A glutamate flanked by aromatic side chains marks the binding site on leucyl/phenylalanyl-tRNA--protein transferase from Bordetella bronchiseptica, the target of this 63-residue minibinder. Every structure and verdict here comes from computation, not from measured binding.

Target sequence: MKLPWLAADTPFPPVEQALRDPDGLLAAGADLSPERLAQAYAHGIFPWYAEGEPILWWSPDPRMVLACADFAPSHSLRKRLRALARTEHDPAARLQVRVDTAFARVLHECAAPRHGQPGTWISPAVQQAYRSWHAAGFVHSIETWIDGELAGGLYGVSLGRMFYGESMFARATDASKIALAHLVAFLRRHQVAWIDCQQQTGHLARLGARPVPRARFIEHIAHAVAQPRLPWRSGRLDSAGMLHPLPPANGVMM

Starting binder: KSKEEEEEDDKDFNFNFKQNLRDILEPSAESVLEALEKNAKEDGGDSELLEAFRKFRERIRRR

In silico complex, binder last:
Amino acid sequence: MKLPWLAADTPFPPVEQALRDPDGLLAAGADLSPERLAQAYAHGIFPWYAEGEPILWWSPDPRMVLACADFAPSHSLRKRLRALARTEHDPAARLQVRVDTAFARVLHECAAPRHGQPGTWISPAVQQAYRSWHAAGFVHSIETWIDGELAGGLYGVSLGRMFYGESMFARATDASKIALAHLVAFLRRHQVAWIDCQQQTGHLARLGARPVPRARFIEHIAHAVAQPRLPWRSGRLDSAGMLHPLPPANGVMM
Amino acid sequence: KSKEEEEEDDKDFNFNFKQNLRDILEPSAESVLEALEKNAKEDGGDSELLEAFRKFRERIRRR
Repeated sequence: MKLPWLAADTPFPPVEQALRDPDGLLAAGADLSPERLAQAYAHGIFPWYAEGEPILWWSPDPRMVLACADFAPSHSLRKRLRALARTEHDPAARLQVRVDTAFARVLHECAAPRHGQPGTWISPAVQQAYRSWHAAGFVHSIETWIDGELAGGLYGVSLGRMFYGESMFARATDASKIALAHLVAFLRRHQVAWIDCQQQTGHLARLGARPVPRARFIEHIAHAVAQPRLPWRSGRLDSAGMLHPLPPANGVMM
Repeated sequence: KSKEEEEEDDKDFNFNFKQNLRDILEPSAESVLEALEKNAKEDGGDSELLEAFRKFRERIRRR
């Protein structure tokens, strides 16, 4: 198998050329421009590399996928979500889920070192690239706010009717899973079938994610990314998956 | 903290869509370098990128 070095205008190789060891390593080089990122994600390819190293491009086989219909919160999480739904329209509600009100903060929190692990792959260069791509309308944050503080969230890429999960963080119990549950509701409302989870992890498997052959994943996203964009806008995201405008004061106070 | 709360906190603190990059690359560093060197011989690959990856291999070997 071959691992090509990409110049700025060199197309990605077919994903079938990806190495098996390490699983899914496809290419090195190129850049993190919005154009390059869009080309990559639309073909089932994502960047994943350490600061100071060459950009590495990946397409694993199998691919980890959460079908939105298969999202399986625990019994205790389901009970909590029902309780939150009963008060979610109350302006005094202590917990609120928001979209795109604190993207840079979510990205920074996801990049932070945790539990003695070395620094993450979300380097300053990756952060700048995804901030630019967010400004272009293709990367979004789903945020759990408790008592006016950012308690957790996730961010990901949205192309047509496909969502690619990138990273999550939580500072309070369930905060990332609450954000994920509201994202699933939004995606289902808009006929998005799958969330790309990229790689197998135990956390996502317990939430209903499953491995899918890469060829099936590629076939799915070819259709999904060709669909019209989702109606992303900043606001409050409710448990039915509807976006509401925030009050004009500001999005950080409750 | 209950056992369930501790497991949820640990999972949330360590939760990610991607695995640990270093754990994936460290076992395969030689095969990756071999593939990069093969491309350099065939296509006149980027010597700066190849050298960067050789330095990466040296760093993970010192652990």

That glutamate is target E166. Each mutant puts substitutions into the template, the best binder so far.

## Mutant 1

Problem: Binder L49 rests against target W5 and P54. What does L49Q do?

Solution: It is predicted to be very helpful and becomes the template. The pose shifts, and the glutamine touches target W5, G29 and I55. Its hydrogen bond to the I55 backbone, impossible for a leucine side chain, may explain the gain.

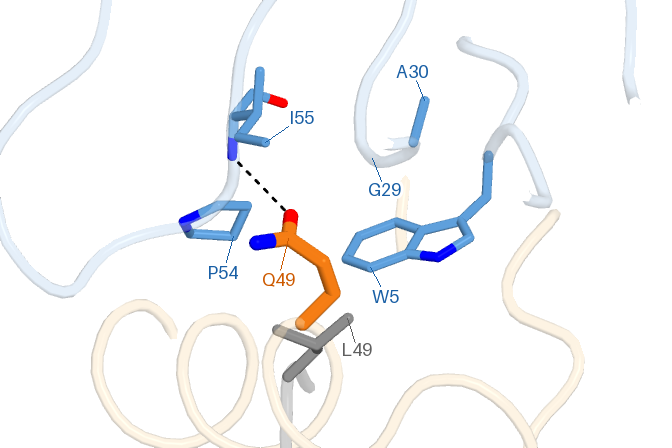
L49Q near target W5, G29 and I55, with the old side chain gray (overlaid on the new pose), the new one orange and the target blue. Only one of the repeated predictions is pictured each time, with dashes for its possible hydrogen bonds; the text counts only contacts that most of the models share.

## Mutant 2

Problem: Binder F13 contacts target A170 and H203, and K18 pairs with target E166; N14 and N39 hydrogen-bond to the target backbone. How does F13Y+N14V+K18R+N39Q fare?

Solution: The set is predicted to be harmful. Arginine keeps the salt bridge, but positions 14 and 39 lose their hydrogen bonds, a plausible cost that is not isolated.

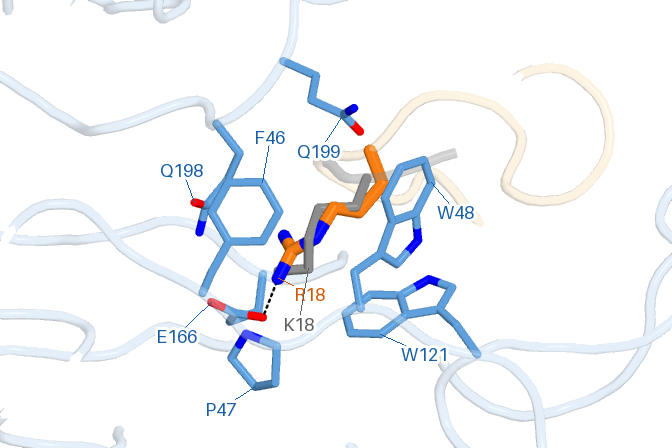
K18R among target F46, W48, W121 and E166.

## Mutant 3

Problem: Binder E7 has no lasting contact, F15 lies against target M168, H203 and L204, N16 bonds to target S167, and A35 meets target L3. What about E7I+F15Y+N16S+A35I?

Solution: Predicted to be helpful, all four carry forward. The tyrosine moves to target R114, while binder S16, F17 and Q19 gain hydrogen bonds to target T201, Q199 and Q200, respectively. This rearrangement may account for the gain.

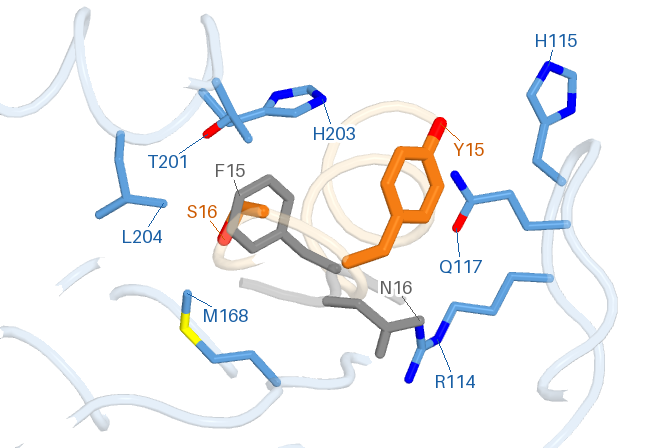
F15Y+N16S near target R114, M168 and T201.

## Mutant 4

Problem: Binder D12 grazes target H115. Does D12E matter?

Solution: It is predicted to be harmless, and the template stays. The longer residue reaches target H203 without evident benefit.

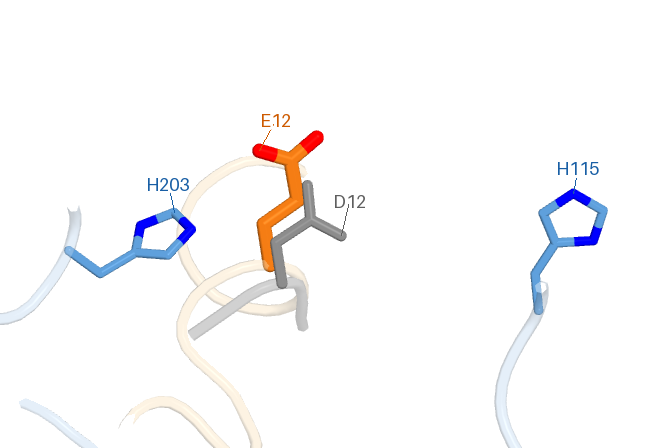
D12E with target H115 and H203.

## Mutant 5

Problem: Binder N14 touches target R114, M168 and F169, and L21 covers target W48, Y49 and A50; N20 and G44 make only glancing contacts. What follows from N14W+N20L+L21E+G44M?

Solution: This is predicted to be very harmful. No reliable pose emerges, so contacts cannot identify the cause.

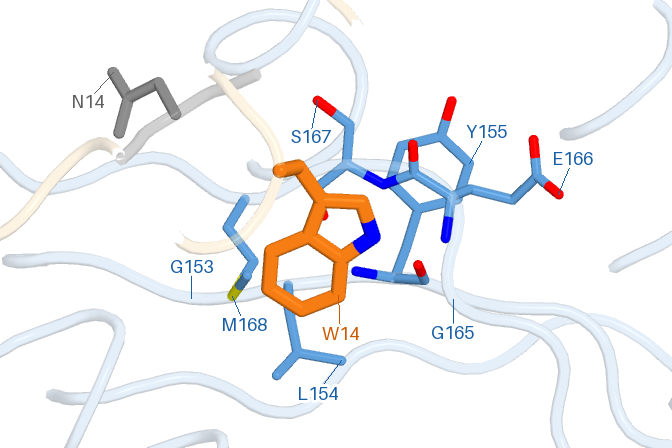
N14W overlaid on the earlier pose, near target L154, E166 and M168.

## Mutant 6

Problem: Binder F17 nestles among target G165 to M168, C197 and L204. Binder Y15 and I35 touch target R114 and L3, respectively, and F56 brushes target E53. How does Y15F+F17V+I35Q+F56L do?

Solution: The combination is predicted to be severely harmful, with no dependable pose. Valine may underfill the phenylalanine's pocket, though the other substitutions could contribute.

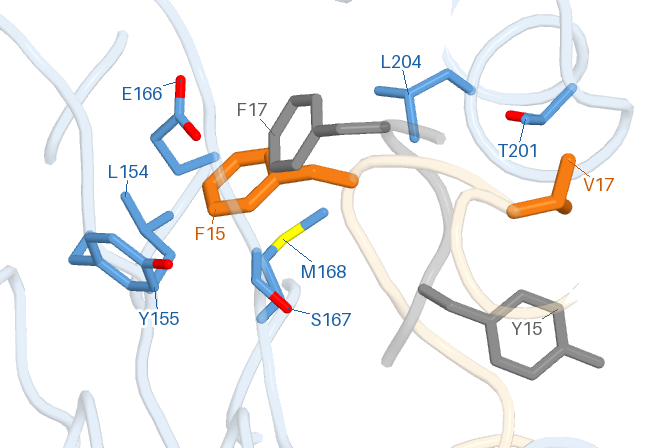
Y15F+F17V overlaid on the earlier pose, near target S167, M168 and L204.

## Mutant 7

Problem: Binder I7 skims target R171 and T173, F13 touches target H203, K18 engages target E166 and Q198, and N39 bonds to target K2 and L3. What does I7L+F13Y+K18R+N39Q bring?

Solution: The predicted effect is harmful. Arginine keeps the salt bridge but loses the hydrogen bond to target Q198, and glutamine loses the asparagine's bonds. Three substitutions recur from mutant 2, suggesting that at least one fits poorly.

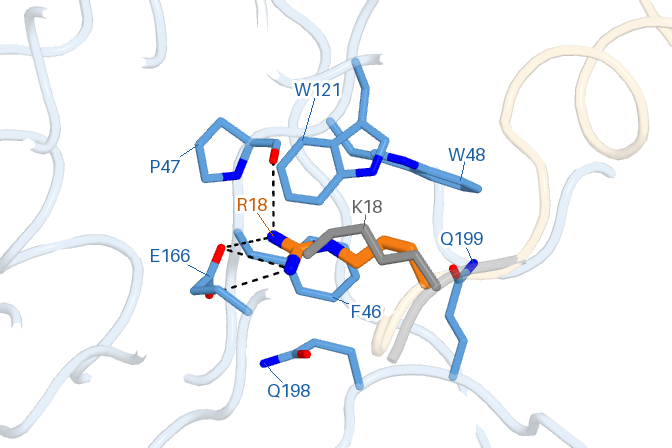
K18R beside target W48, E166 and Q198.

## Mutant 8

Problem: Binder F17 occupies its pocket and L25 leans on target L56 and W58, while E6 and S28 scarcely reach the target. What happens with E6S+F17K+L25F+S28N?

Solution: It is predicted to be very harmful. The pose shifts, the new lysine only grazes target W48, and binder K18 leaves target F46 and W48. As with valine, losing the ring at position 17 is a likely but unproven cause.

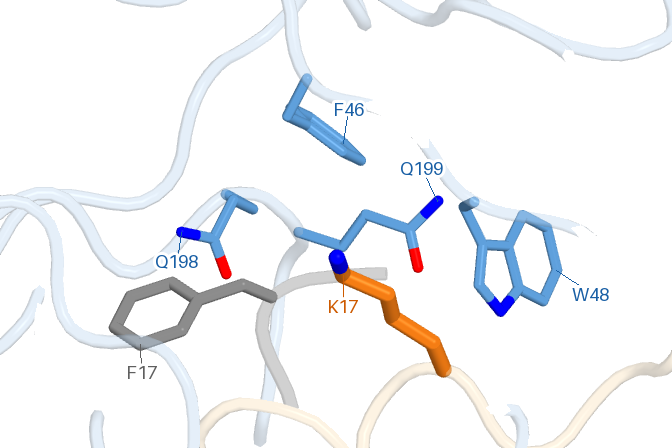
F17K near target F46, W48 and Q198, with the old binder overlaid on the new pose.

## Mutant 9

Problem: Binder D10 pairs with target K177 and bonds to the backbone of the like-charged target D174. What does D10S change?

Solution: It is predicted to be harmless but is not kept. Serine gives up these contacts, perhaps offset by less repulsion and a new salt bridge from binder E8 to target R206.

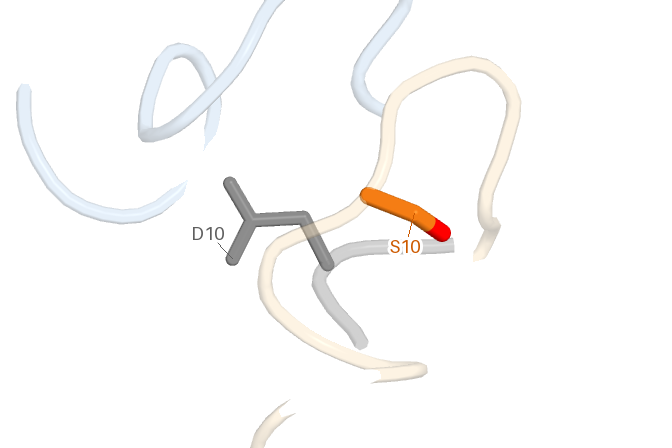
D10S, with the old binder overlaid on the new pose.

## Mutant 10

Problem: Binder N39 touches target M1 and hydrogen-bonds to the backbone of target K2 and L3. How does N39E fare?

Solution: This substitution alone is predicted to be very harmful. Glutamate touches target L3 but makes neither bond. Since glutamine also loses them, the site probably needs both asparagine's amide and its short reach.

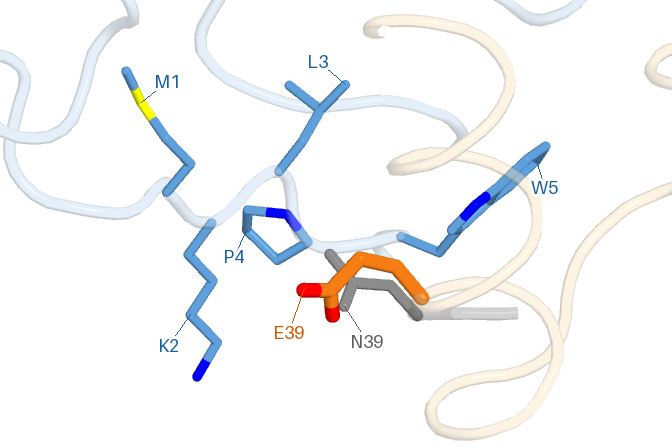
N39E beside target M1, K2 and L3.

## Mutant 11

Problem: Binder Q19 lies on target Q199 and bonds to the target Q200 backbone. What about Q19R?

Solution: Arginine is predicted to be harmful. It retains the Q199 contacts but loses the Q200 bond, suggesting that a neutral amide suits this target loop better.

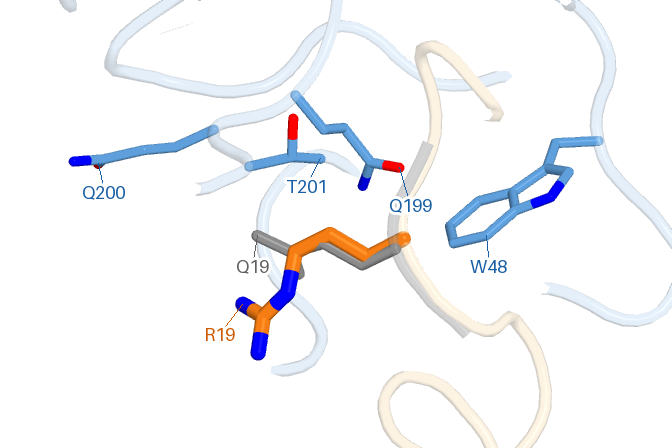
Q19R near target Q199 and Q200.

## Mutant 12

Problem: Binder L36 sits against target L3 and W5. What does L36F do?

Solution: It is predicted to be strongly harmful. The ring adds contacts with target A28 and L56, but binder A40 loses target W5, and binder Q49 loses target E53 and P54. The added bulk probably displaces its neighbours.

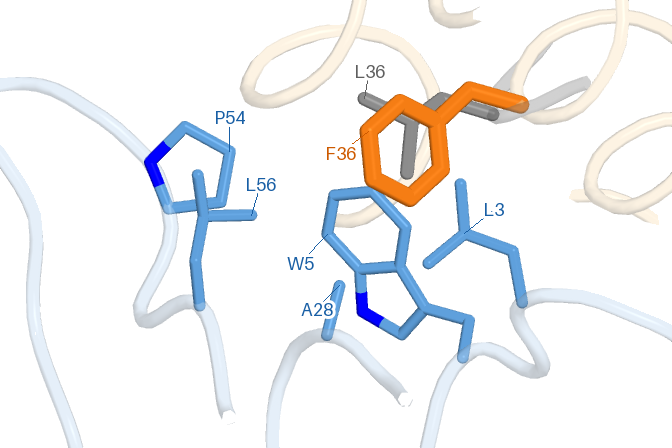
L36F among target L3, W5, A28 and L56.

## Mutant 13

Problem: Binder L21 covers target W48, Y49 and A50, and F53 meets target P54; E4 and R22 lack stable contacts. What comes of E4D+L21R+R22K+F53L?

Solution: Together they are predicted to be helpful and form the new template. Binder R21 keeps target W48 and Y49 and adds a salt bridge to target E53, as a long chain with a charged tip can. Binder D12 and N14 also gain backbone bonds to target H115 and Q117, so the credit may be shared.

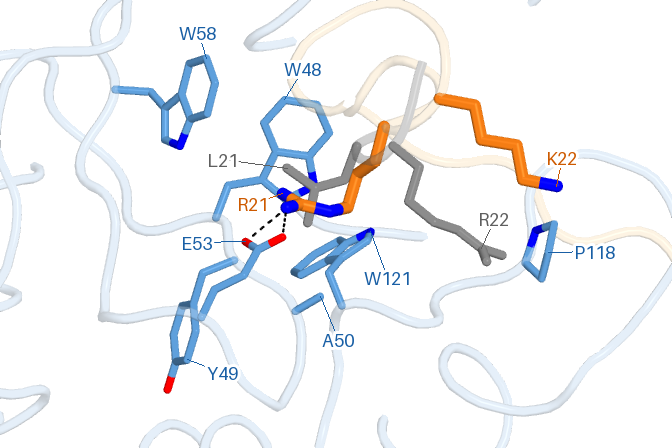
L21R+R22K near target W48, Y49 and E53.

## Mutant 14

Problem: Binder K3 has no steady partner, E8 brushes target T173, D12 makes backbone bonds with target H115 and A170, and N39 holds the target's N-terminus. How does K3L+E8F+D12L+N39D do?

Solution: The prediction is that it is very harmful. The pose shifts, and positions 12 and 39 lose their hydrogen bonds. Aspartate lacks asparagine's donor group, which may be part of the cause.

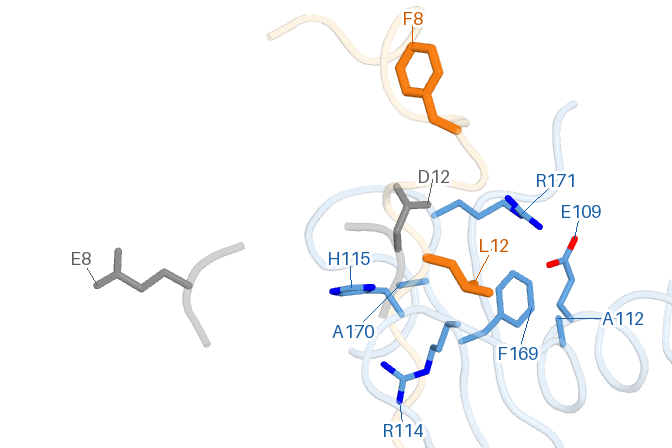
D12L+E8F near target H115, F169 and R171.

## Mutant 15

Problem: Binder E5 makes no lasting target contact. Does E5R matter?

Solution: The charge reversal is predicted to be harmless, leaving the template unchanged. Arginine finds no partner either, which probably explains why.

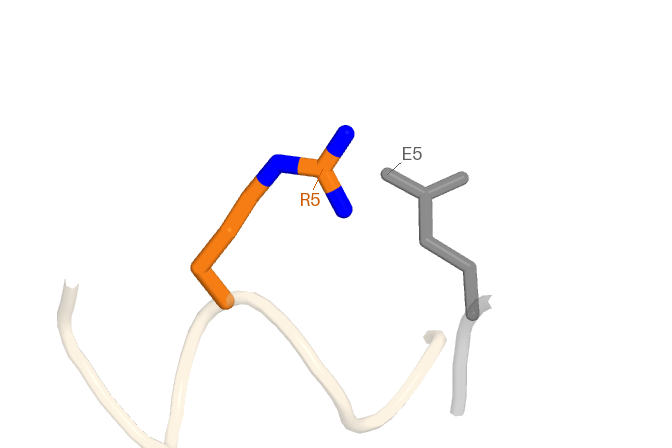
E5R, with the old binder overlaid on the new pose.

## Mutant 16

Problem: Binder S31, in the first helix, has no stable target contact. What does S31N do?

Solution: It is predicted to be neutral and is not adopted. Asparagine likewise appears to stay outside the interface.

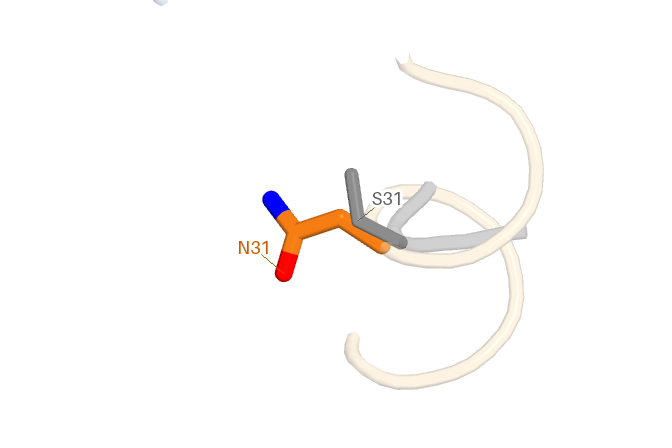
S31N on the binder.

## Mutant 17

Problem: Binder N14 hydrogen-bonds to target C110, A112 and R114, Q19 bonds to target Q200, Q49 touches target W5, and K3 has no steady partner. What results from K3D+N14F+Q19I+Q49M?

Solution: The set is predicted to be very harmful. Phenylalanine rests on target C110 and R114, and isoleucine on target W48 and Q199. Neither side chain can hydrogen-bond, a likely contributor.

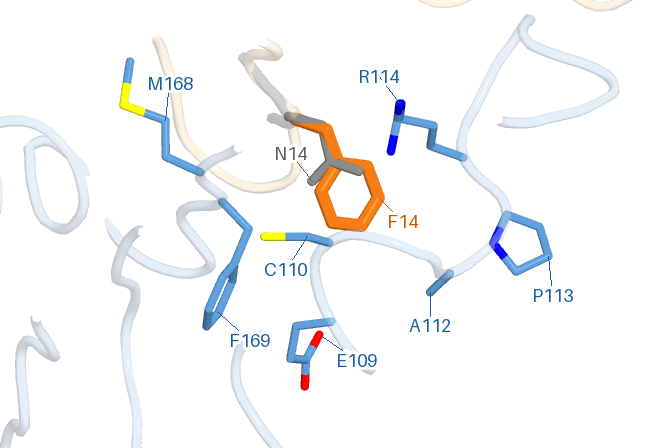
N14F near target C110, A112 and R114.

## What the target wants

The best design is mutant 13, predicted to be far better than the start. It carries E4D+E7I+F15Y+N16S+L21R+R22K+A35I+L49Q+F53L.

Final binder: KSKDEEIEDDKDFNYSFKQNRKDILEPSAESVLEILEKNAKEDGGDSEQLEALRKFRERIRRR

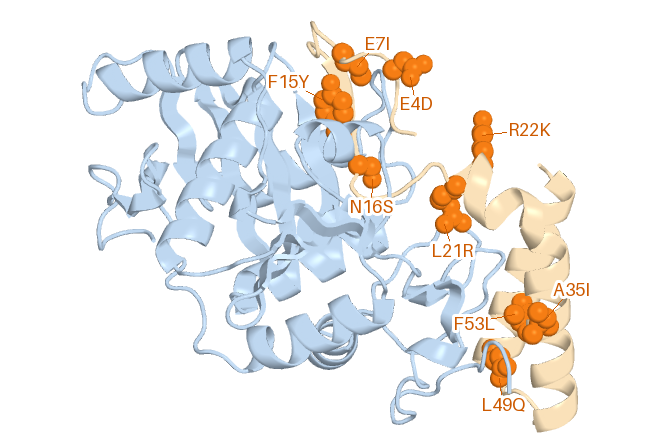
The final complex, with the target pale blue, the binder pale orange and substituted side chains as orange spheres.

The predictions favor a binder strand and loop that hydrogen-bond to the target backbone, with phenylalanine at 17 in the pocket beside target M168 and lysine at 18 between target E166 and the nearby aromatic rings. Along the first helix, they favor aliphatic residues at 24, 25, 32 and 36, and arginine at 21 reaching across target W48 and Y49 to E53. Support for these choices comes mostly from contacts and combined substitutions.

Neutral amides are favored at binder N39, Q19 and Q49, each backed by a single substitution, although Q49 ends up touching only target W5. Binder N14 probably belongs with them. Positions 5, 10, 12 and 31 tolerate the single substitutions tried.

The predictions argue against an acid at 39, arginine at 19, an aromatic ring at 36 and, less certainly, hydrophobic residues at 14 or removing the ring at 17.